# Reading a nanobody interface on a molybdenum transport protein

Our target was a molybdenum transport protein from Methylococcales, possibly a single domain of it: MPKFTKKTASREEGAGIEPSGISTPENFPQSLPRLKLSVRLMHGDEIALGPGKSELLSAIARTGSISAAGKSMNMSYRRAWMLVEVMNRCFKCPLVETAKGGSHGGGAWLTPLGKEVLSHYQVMDEASKQVATAYLKLFENMMAEWKSVHADLPS

Our starting binder was this nanobody: QVQLQESGGGSVQAGGSLRLSCVASGSIFIPLIMDWYRQAPGKQRELVAGIPKLGESVYGDFVKGRFTISRDNAKNTVYLQMDSLKPEDTAVYYCAALYWDSSGRFYDYWGHGTQVTVSS

Predicted complex (target, then binder):
């Protein structure tokens, strides 16, 4: 049901992940199939938390700044702020607090709830991946070898 | 029905200063973010400065400390103090405001733009 949700910040939550993850099947042990799992905690029609938002929380904790966190994810400052605003509205208390710059410097940080929510998400996400990965073996010998297709294009 | 009205543009010699203002009207909510963008002919629109309601201001890399954004929430007004102006700052400057409604949707509004011209 593609309702009108328009203009929400949840669009492109995985933008920082896409250019970094898939585009450089670099070095690669890309010869084997893998799962890509996206766990999203919903609050009504809003994505309260998902891979992009959880990564943004981590980046804020590391950088101390919403704009710097967004930049590290190749995300505009505006989008980073929109995602923070959505998260802060989805939970009983804010996950991220801010202060304006000045003689003491500005910044952003995770609240105690923000740290706890991020931790819970990471545990849930990892557990979900472990369960789903157990089923990957069912597909492995049914799938073509990706590397050979790239290297030689056999017919 | 939100309207943004820019003012303060005009012509100035290189090295001069201008102060842009933008008043937002038509909503009972204070905008979450107010921004200034600029667009020169044939170029893409680019962020000059942004100021969240509660947070740290952001500047485009080309600003290099020459511009200062500020905000008066009581008047729903954002200002851009532009000092040490250069000919390459010549552009139409647009005010933008991001709102949300009680349903959690975000809405962007844009002003009509004000011309800034910096001559050598």
């Amino acid at each position: 049901m593609p309702k009108f949700t328009k203009k929400t910040a949840s669009r492109e939550e995985g933008a920082g992940i896409e250019p970094s993850g898939i585009s450089t099947p670099e070095n690669f042990p890309q010869s084997l199939p893998r799962l890509k799992l996206s766990v999203r905690l919903m609050h009504g029609d809003e994505i309260a938390l998902g891979p992009g938002k959880s990564e943004l929380l981590s980046a804020i904790a590391r950088t101390g700044s919403i704009s710097a966190a967004g930049k590290s994810m190749n995300m505009s400052y505006r989008r980073a702020w929109m995602l923070v605003e959505v998260m802060n509205r989805c939970f009983k208390c804010p996950l991220v607090e801010t202060a304006k710059g000045g003689s003491h410097g500005g910044g952003a940080w995770l609240t105690p709830l923000g740290k706890e929510v991020l931790s819970h998400y990471q545990v849930m996400d990892e557990a979900s991946k472990q369960v789903a990965t157990a089923y990957l073996k069912l597909f492995e010998n049914m799938m073509a070898e990706w590397k050979s297709v790239h290297a030689d294009l056999p017919s | 029905q939100v309207q943004l009205q820019e003012s303060g543009g005009g012509s100035v010699q290189a090295g001069g200063s201008l102060r842009l203002s933008c008043v937002a009207s038509g909503s009972i909510f204070i905008p979450l973010i107010m921004d200034w963008y600029r667009q020169a002919p044939g170029k893409q629109r680019e962020l000059v400065a942004g100021i969240p309601k509660l947070g740290e201001s952001v500047y485009g890399d080309f600003v290099k400390g020459r511009f200062t954004i500020s905000r008066d929430n009581a008047k729903n007004t954002v200002y851009l103090q532009m000092d040490s102006l250069k000919p390459e700052d010549t552009a139409v400057y647009y005010c933008a405001a991001l709102y949300w409604d009680s349903s959690g949707r975000f809405y962007d509004y844009w002003g009509h733009g004000t011309q800034v011209t910096v001559s050598s």

The site centered on the target's helical residues Y77, R78, W81, M82, E85, V86 and R89, along with E46 and T98 in strands and S65 and G106 in loops. Numbering runs sequentially along each chain, without an antibody scheme. All the structures here were computed, so every effect on binding is a prediction rather than a measurement. Each trial changed the best design so far, which we will call the current lead.

## 1. E56Y, L98Q and G104D

The binder's L98, in CDR3, rested against target M82. Its E56, in CDR2, only grazed the target around S65 and G106, and its G104, in CDR3, grazed E46 and R89.

Introducing E56Y, L98Q and G104D sharply lowered predicted affinity. No reliable pose emerged, so we had no new contacts to read. A polar glutamine may suit methionine poorly, but any of these changes could have been responsible. The starting design remained the current lead.

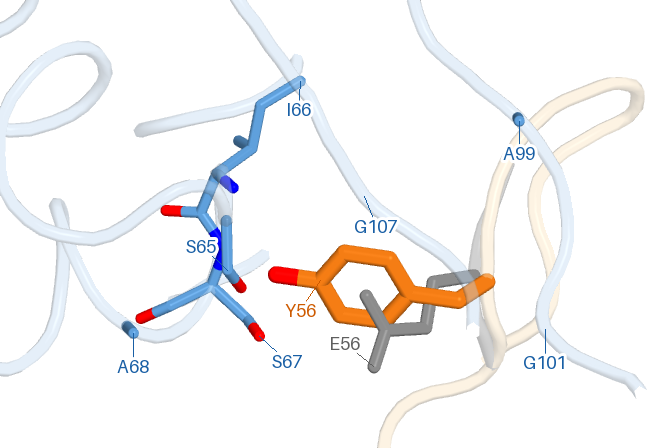
E56Y is laid onto the earlier pose near target S65, S67 and G107, with the old side chain gray, the new one orange and target residues blue. Here and below, any dashes link polar atoms that lie close in one sampled model; the text goes by what most predictions agree on, which may be fewer bonds.

## 2. L54D

In CDR2, L54 used its backbone to hydrogen-bond with target T98.

L54D against the current lead came out stronger in the prediction, and we carried it forward. Aspartate made the same backbone bond, so the contacts did not explain the gain. Perhaps a small, charged side chain suited this loop position better than a greasy one.

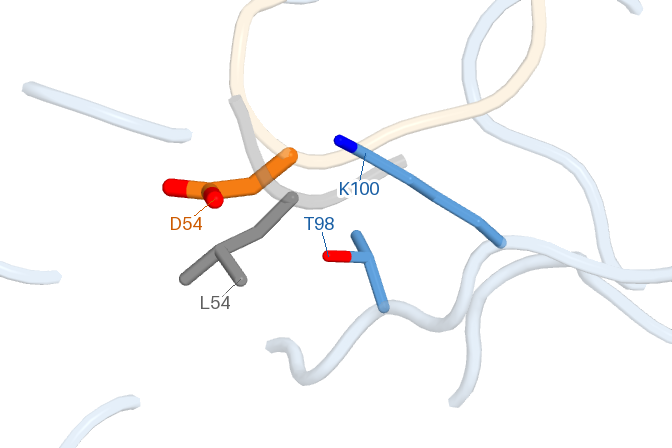
L54D is shown with target T98 and K100.

## 3. S27W, F106M and Y109H

The binder's F106, in CDR3, lay against target M82 and V86. Neither S27 in CDR1 nor Y109 in CDR3 had a lasting contact.

When S27W, F106M and Y109H went in, predicted binding declined, and we set them aside. M106 kept M82 but lost V86, while W27 and H109 stayed off the target. A new backbone hydrogen bond from binder A97 to target R78 was not enough. A flexible methionine may cover this patch less well than a ring, though that change was not isolated.

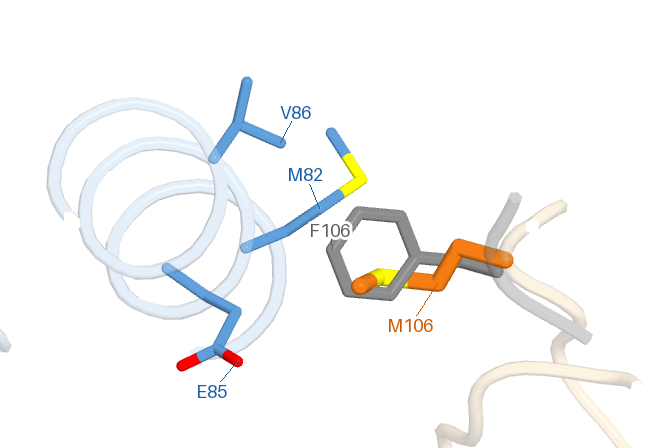
F106M is shown with target M82, E85 and V86.

## 4. G50D, P52R and L98D

In CDR2, G50 brushed target Y77 and P52 sat against W81. In CDR3, L98 contacted M82.

The binder carrying G50D, P52R and L98D badly underperformed the current lead in modelled binding, and was dropped. It had no dependable pose. Each change put a charge beside an aromatic or nonpolar side chain, where shedding water would plausibly be costly.

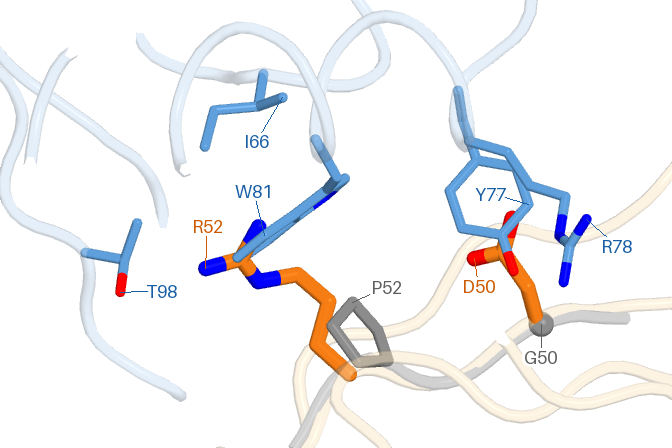
P52R and G50D are laid onto the earlier pose near target Y77, R78 and W81.

## 5. E56R, F106L and Y107W

By now, binder E56 lay against target G106 and hydrogen-bonded to the backbone of target G107. In the binder's CDR3, F106 covered M82 and V86, while Y107 made no persistent contact.

With E56R, F106L and Y107W, predicted affinity sank far below the current lead, which we kept. The variant could not be placed with confidence. Reversing the charge at 56 and removing the ring at 106 were both plausible causes.

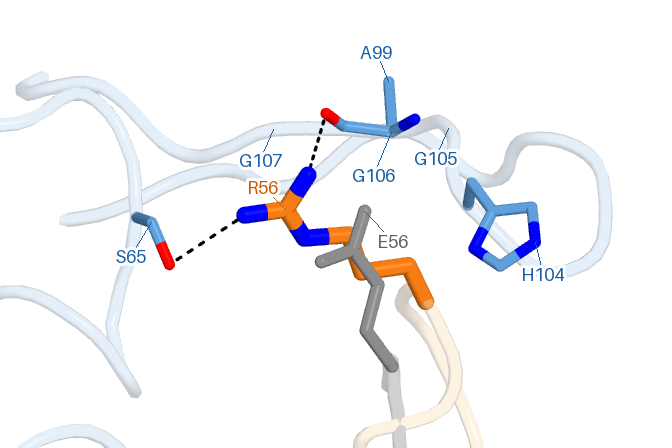
E56R is shown with target S65, A99 and the loop from H104 to G107.

## 6. W100R and F106W

Both positions were in CDR3, where W100 leaned on target R89 and F106 on M82 and V86.

Once W100R and F106W were introduced, the predicted interaction strengthened, and this variant became the current lead. R100 formed a salt bridge with target E46, although it also sat near the like charge of R89. W106 packed against M82 and E85. The new ion pair and the broader ring may each have helped, but we could not divide the credit.

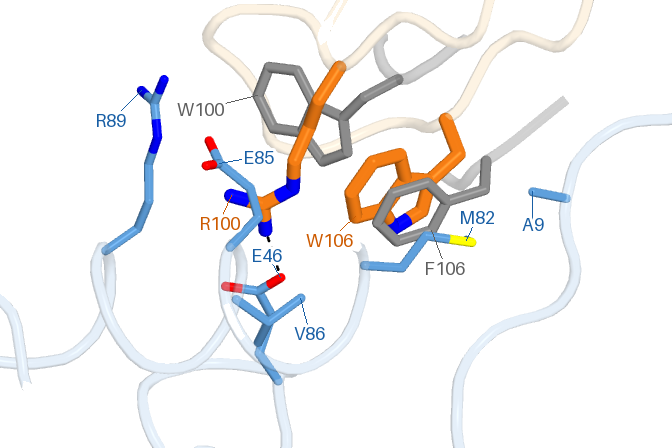
F106W and W100R are shown with target E46, M82, E85, V86 and R89.

## 7. D35E, D101L and Y107V

In CDR1, D35 packed against target Y77, hydrogen-bonded to it and formed a salt bridge with R78. In CDR3, D101 had no regular partner and Y107 just reached target M1.

Introducing D35E, D101L and Y107V raised predicted affinity, and we carried all three forward. E35 preserved the aspartate's interactions, while L101 and V107 had no stable contacts.

The pose also shifted. Binder L32 gained packing against M82, L98 against R78, and K53 formed a salt bridge with E85. Binder I33 lost W81, L47 lost Y77 and E56 lost G106. The longer acid may have let the binder settle differently while holding R78, though the CDR3 changes could also have contributed.

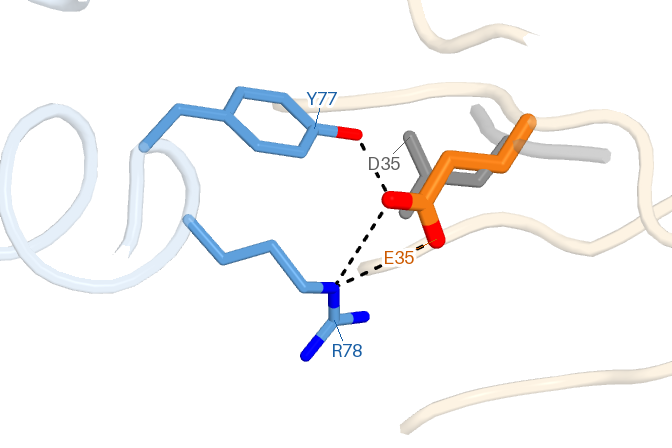
D35E is shown with target Y77 and R78.

## 8. S57A and R105E

Neither S57 in CDR2 nor R105 in CDR3 was in steady contact with the target.

S57A with R105E against the current lead was roughly equivalent in the prediction, so the lead stayed. The new residues were also clear of the target, which probably explained why even a charge reversal mattered so little.

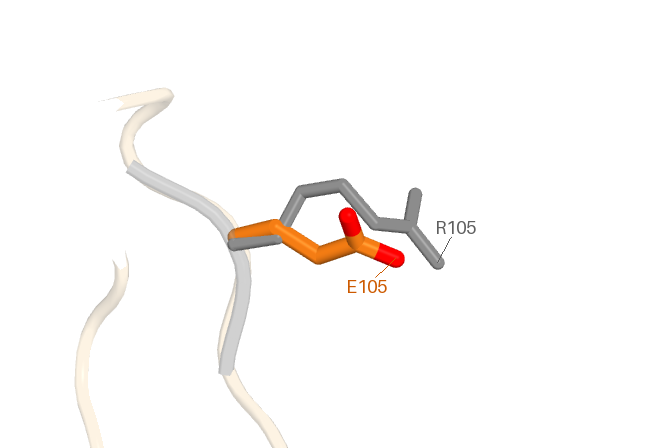
R105E is shown with no target residue close enough to draw.

## 9. L32I, P52F and D54N

In CDR1, L32 nestled against target W81, M82 and E85. In CDR2, P52 touched W81 and D54 made its backbone bond to T98.

When L32I, P52F and D54N were introduced, predicted binding declined, and we kept none of them. I32 lost M82, while F52 spread over S67, Y77 and W81. N54 exchanged the T98 bond for packing against W81 and T98 and a hydrogen bond to the G107 backbone. Framework L47 regained Y77. The added contacts may not have made up for the lost ones, or for giving up proline's rigidity.

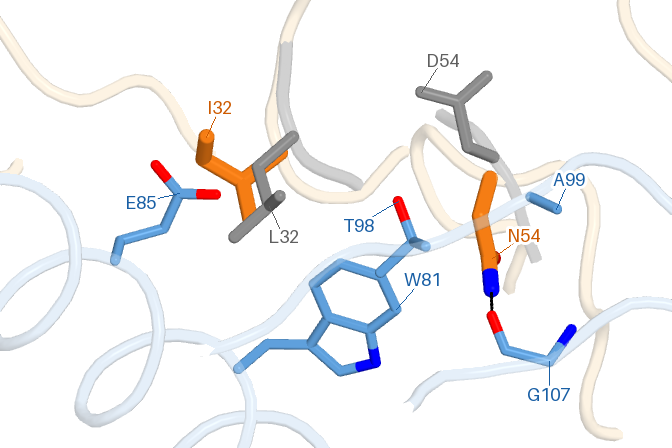
D54N and L32I are shown with target W81, E85, T98 and G107, the old binder laid onto the new pose.

## 10. D108F

In CDR3, D108 formed a salt bridge with target R78, the same arginine that binder E35 held.

The binder carrying D108F fell far short of the current lead in modelled binding, and was discarded. F108 packed against target P2 and R78, and binder Y37 gained a hydrogen bond to R78. Because this change came alone, the lesson was fairly direct: packing and a neutral hydrogen bond apparently could not replace the negative charge.

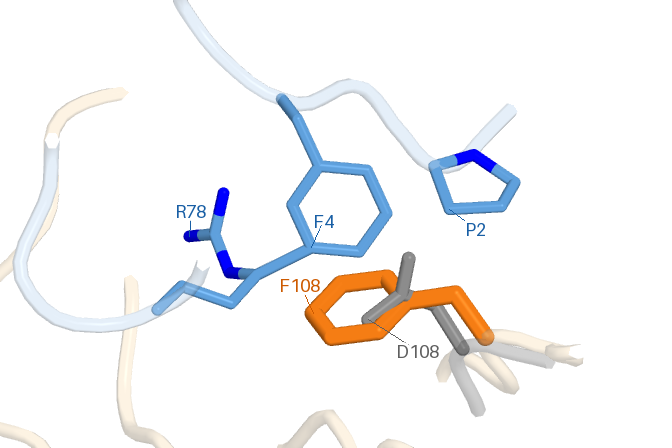
D108F is shown with target P2, F4 and R78.

## 11. L32V, D54G and D108S

Binder L32 contacted target W81, M82 and E85, D54 bonded through its backbone to T98, and D108 paired with R78.

The predicted affinity of the L32V, D54G and D108S variant dropped well below the current lead, which stayed. The shorter V32 had no lasting contact, G54 retained the backbone bond, and S108 offered R78 only a hydrogen bond. This fitted a need for charge at 108, although lost packing at 32 and a more flexible CDR2 could have added to the cost.

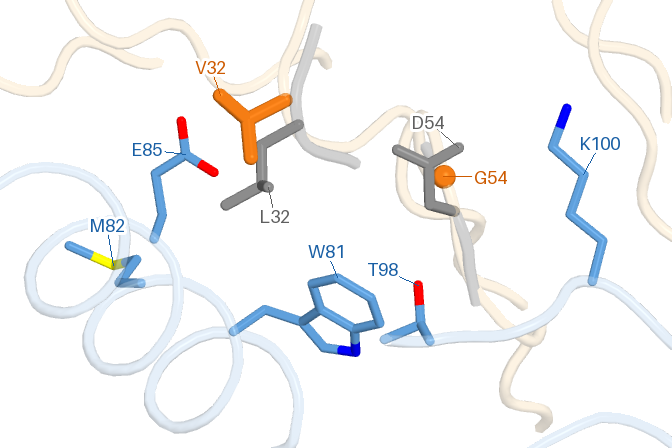
D54G and L32V are shown with target W81, M82, E85, T98 and K100.

## 12. I28T and F29L

I28 and F29 were hydrophobic CDR1 residues with no consistent partner on the target.

Once I28T and F29L were introduced, the predicted interaction persisted essentially unaltered, and we did not adopt them. Neither replacement engaged the target, suggesting that this stretch of CDR1 contributed little directly.

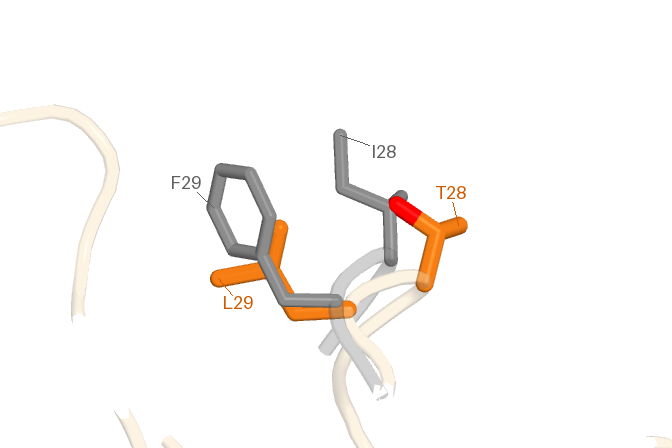
I28T and F29L are shown with the old binder laid onto the new pose and no target residue close enough to draw.

## 13. I28T

Here only I28 was changed, a CDR1 residue that lay off the interface.

Introducing I28T kept predicted affinity about level, and the current lead stayed. T28 again found no partner. This made it unlikely that the previous trial had hidden two large, opposing effects.

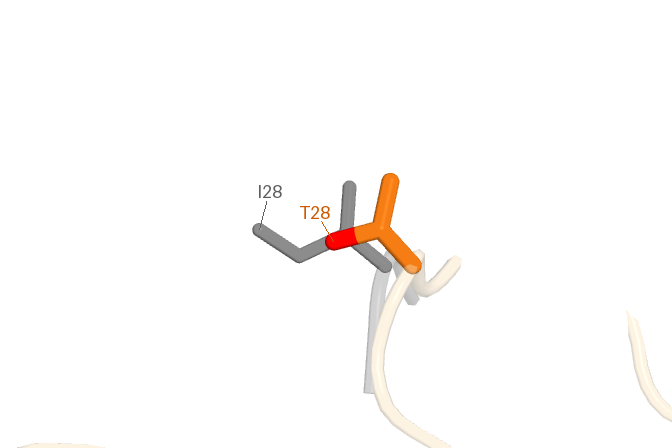
I28T is shown with the old binder laid onto the new pose and no target residue within drawing range.

## 14. W106L

The binder's W106, in CDR3, laid its ring against target M82 and E85.

W106L against the current lead was far weaker in the prediction, and we dropped it. No trustworthy pose remained. Since leucine is also hydrophobic, this lone change suggested that the patch needed the size and flat face of an aromatic ring. It may also help explain trial 5.

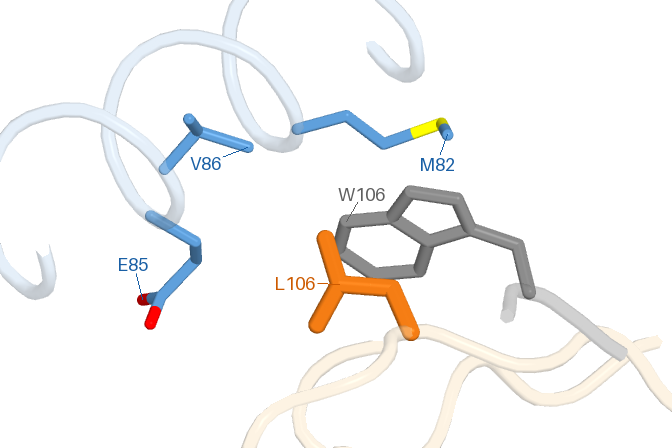
W106L is shown with target M82, E85 and V86.

## 15. E35A and R100E

In CDR1, E35 engaged target Y77 and R78. In CDR3, R100 paired with E46 while sitting close to R89.

When E35A and R100E went in, predicted binding declined steeply, so the current lead was retained. The binder had no convincing pose. Alanine could make neither of the polar interactions at 35, and glutamate at 100 might have been repelled by E46, whatever it gained from R89. We could not separate the two effects.

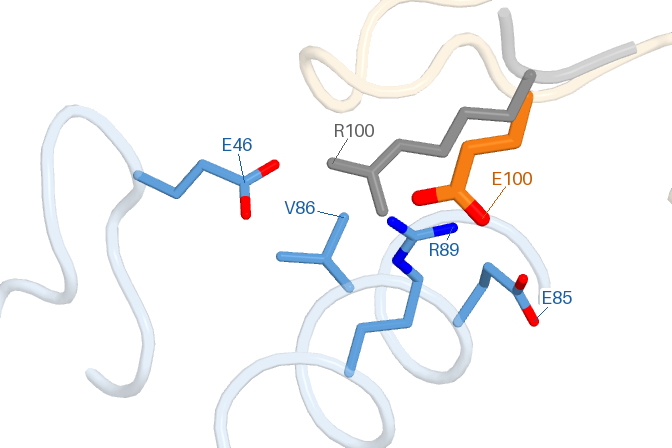
R100E is laid onto the earlier pose near target E46, E85, V86 and R89.

## 16. G55Q and W106V

In CDR2, G55 only skimmed target W81. In CDR3, W106 covered M82 and E85.

The binder carrying G55Q and W106V greatly underperformed the current lead in modelled binding, and was set aside. Q55 hydrogen-bonded to target S65 and the I66 backbone and packed against I66 and W81, but V106 hardly reached M82.

The pose moved. Binder I33 regained W81, L32 lost M82, K53 lost E85, and R100 switched its salt bridge from E46 to E85. Given trial 14, losing the tryptophan was the likelier cause, though Q55 was never tested alone.

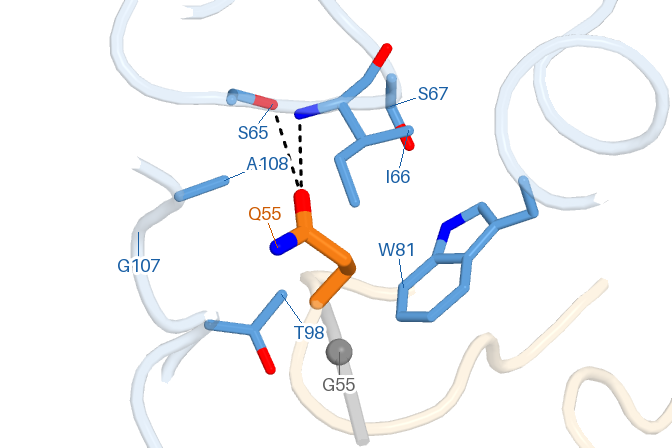
G55Q is shown with target S65, I66, S67 and W81.

## 17. E35Q and R100I

Binder E35 held target Y77 and formed a salt bridge with R78, while binder R100 bridged to E46.

Predicted affinity for the E35Q and R100I variant sank far beneath the current lead, and we kept neither change. Q35 hydrogen-bonded to and packed against R78 but lost Y77, and I100 simply rested on R89.

In the shifted pose, binder I33 gained W81 and E56 gained hydrogen bonds to S67 and Y77. Meanwhile L32 lost W81, D54 lost T98 and L98 lost M82. Glutamine keeps much of glutamate's shape, so the missing salt bridges were a likely cause, though neither was removed on its own.

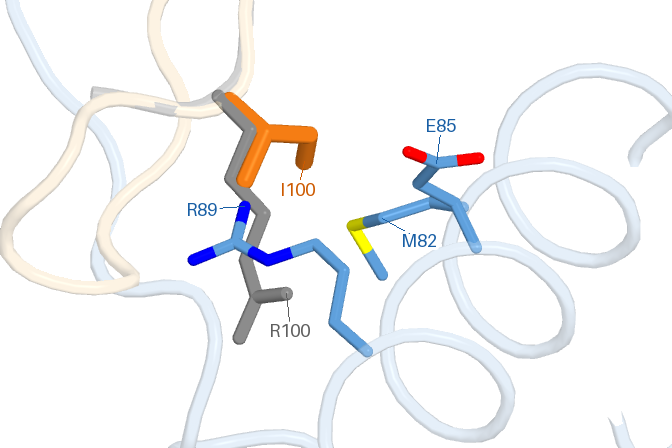
R100I is shown with target M82, E85 and R89, the old binder laid onto the new pose.

## What this target wants from a binder

The best design came from trial 7 and carried D35E, L54D, W100R, D101L, F106W and Y107V: QVQLQESGGGSVQAGGSLRLSCVASGSIFIPLIMEWYRQAPGKQRELVAGIPKDGESVYGDFVKGRFTISRDNAKNTVYLQMDSLKPEDTAVYYCAALYRLSSGRWVDYWGHGTQVTVSS

It was predicted to bind far better than the starting nanobody, with moderate confidence in its modelled interface.

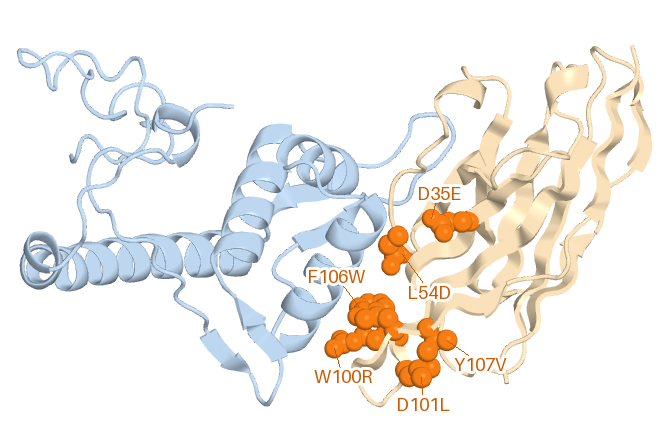
The whole final complex is shown with the target pale blue, the binder pale orange and side chains that differ from the start as orange spheres.

The predictions favored acids at binder positions 35 and 108, both paired with target R78, and a large aromatic at 106, against M82 and E85. Single changes supported the needs at 106 and 108, as well as aspartate over leucine at 54, beside T98.

With less direct evidence, they favored leucines at 32 and 98 against the helix bearing W81 and M82, and proline at 52 against W81. Binder I33 and V58 supplied nonpolar packing on Y77, while R100 and K53 supplied positive partners for target E46 and E85. Positions 28, 29, 57 and 105 tolerated the changes tried.

The predictions argued against neutralizing the acids around R78, shrinking the ring at 106, and putting polar or charged groups into the nonpolar contacts. New contacts elsewhere repeatedly failed to compensate when a central salt bridge or the aromatic packing was lost.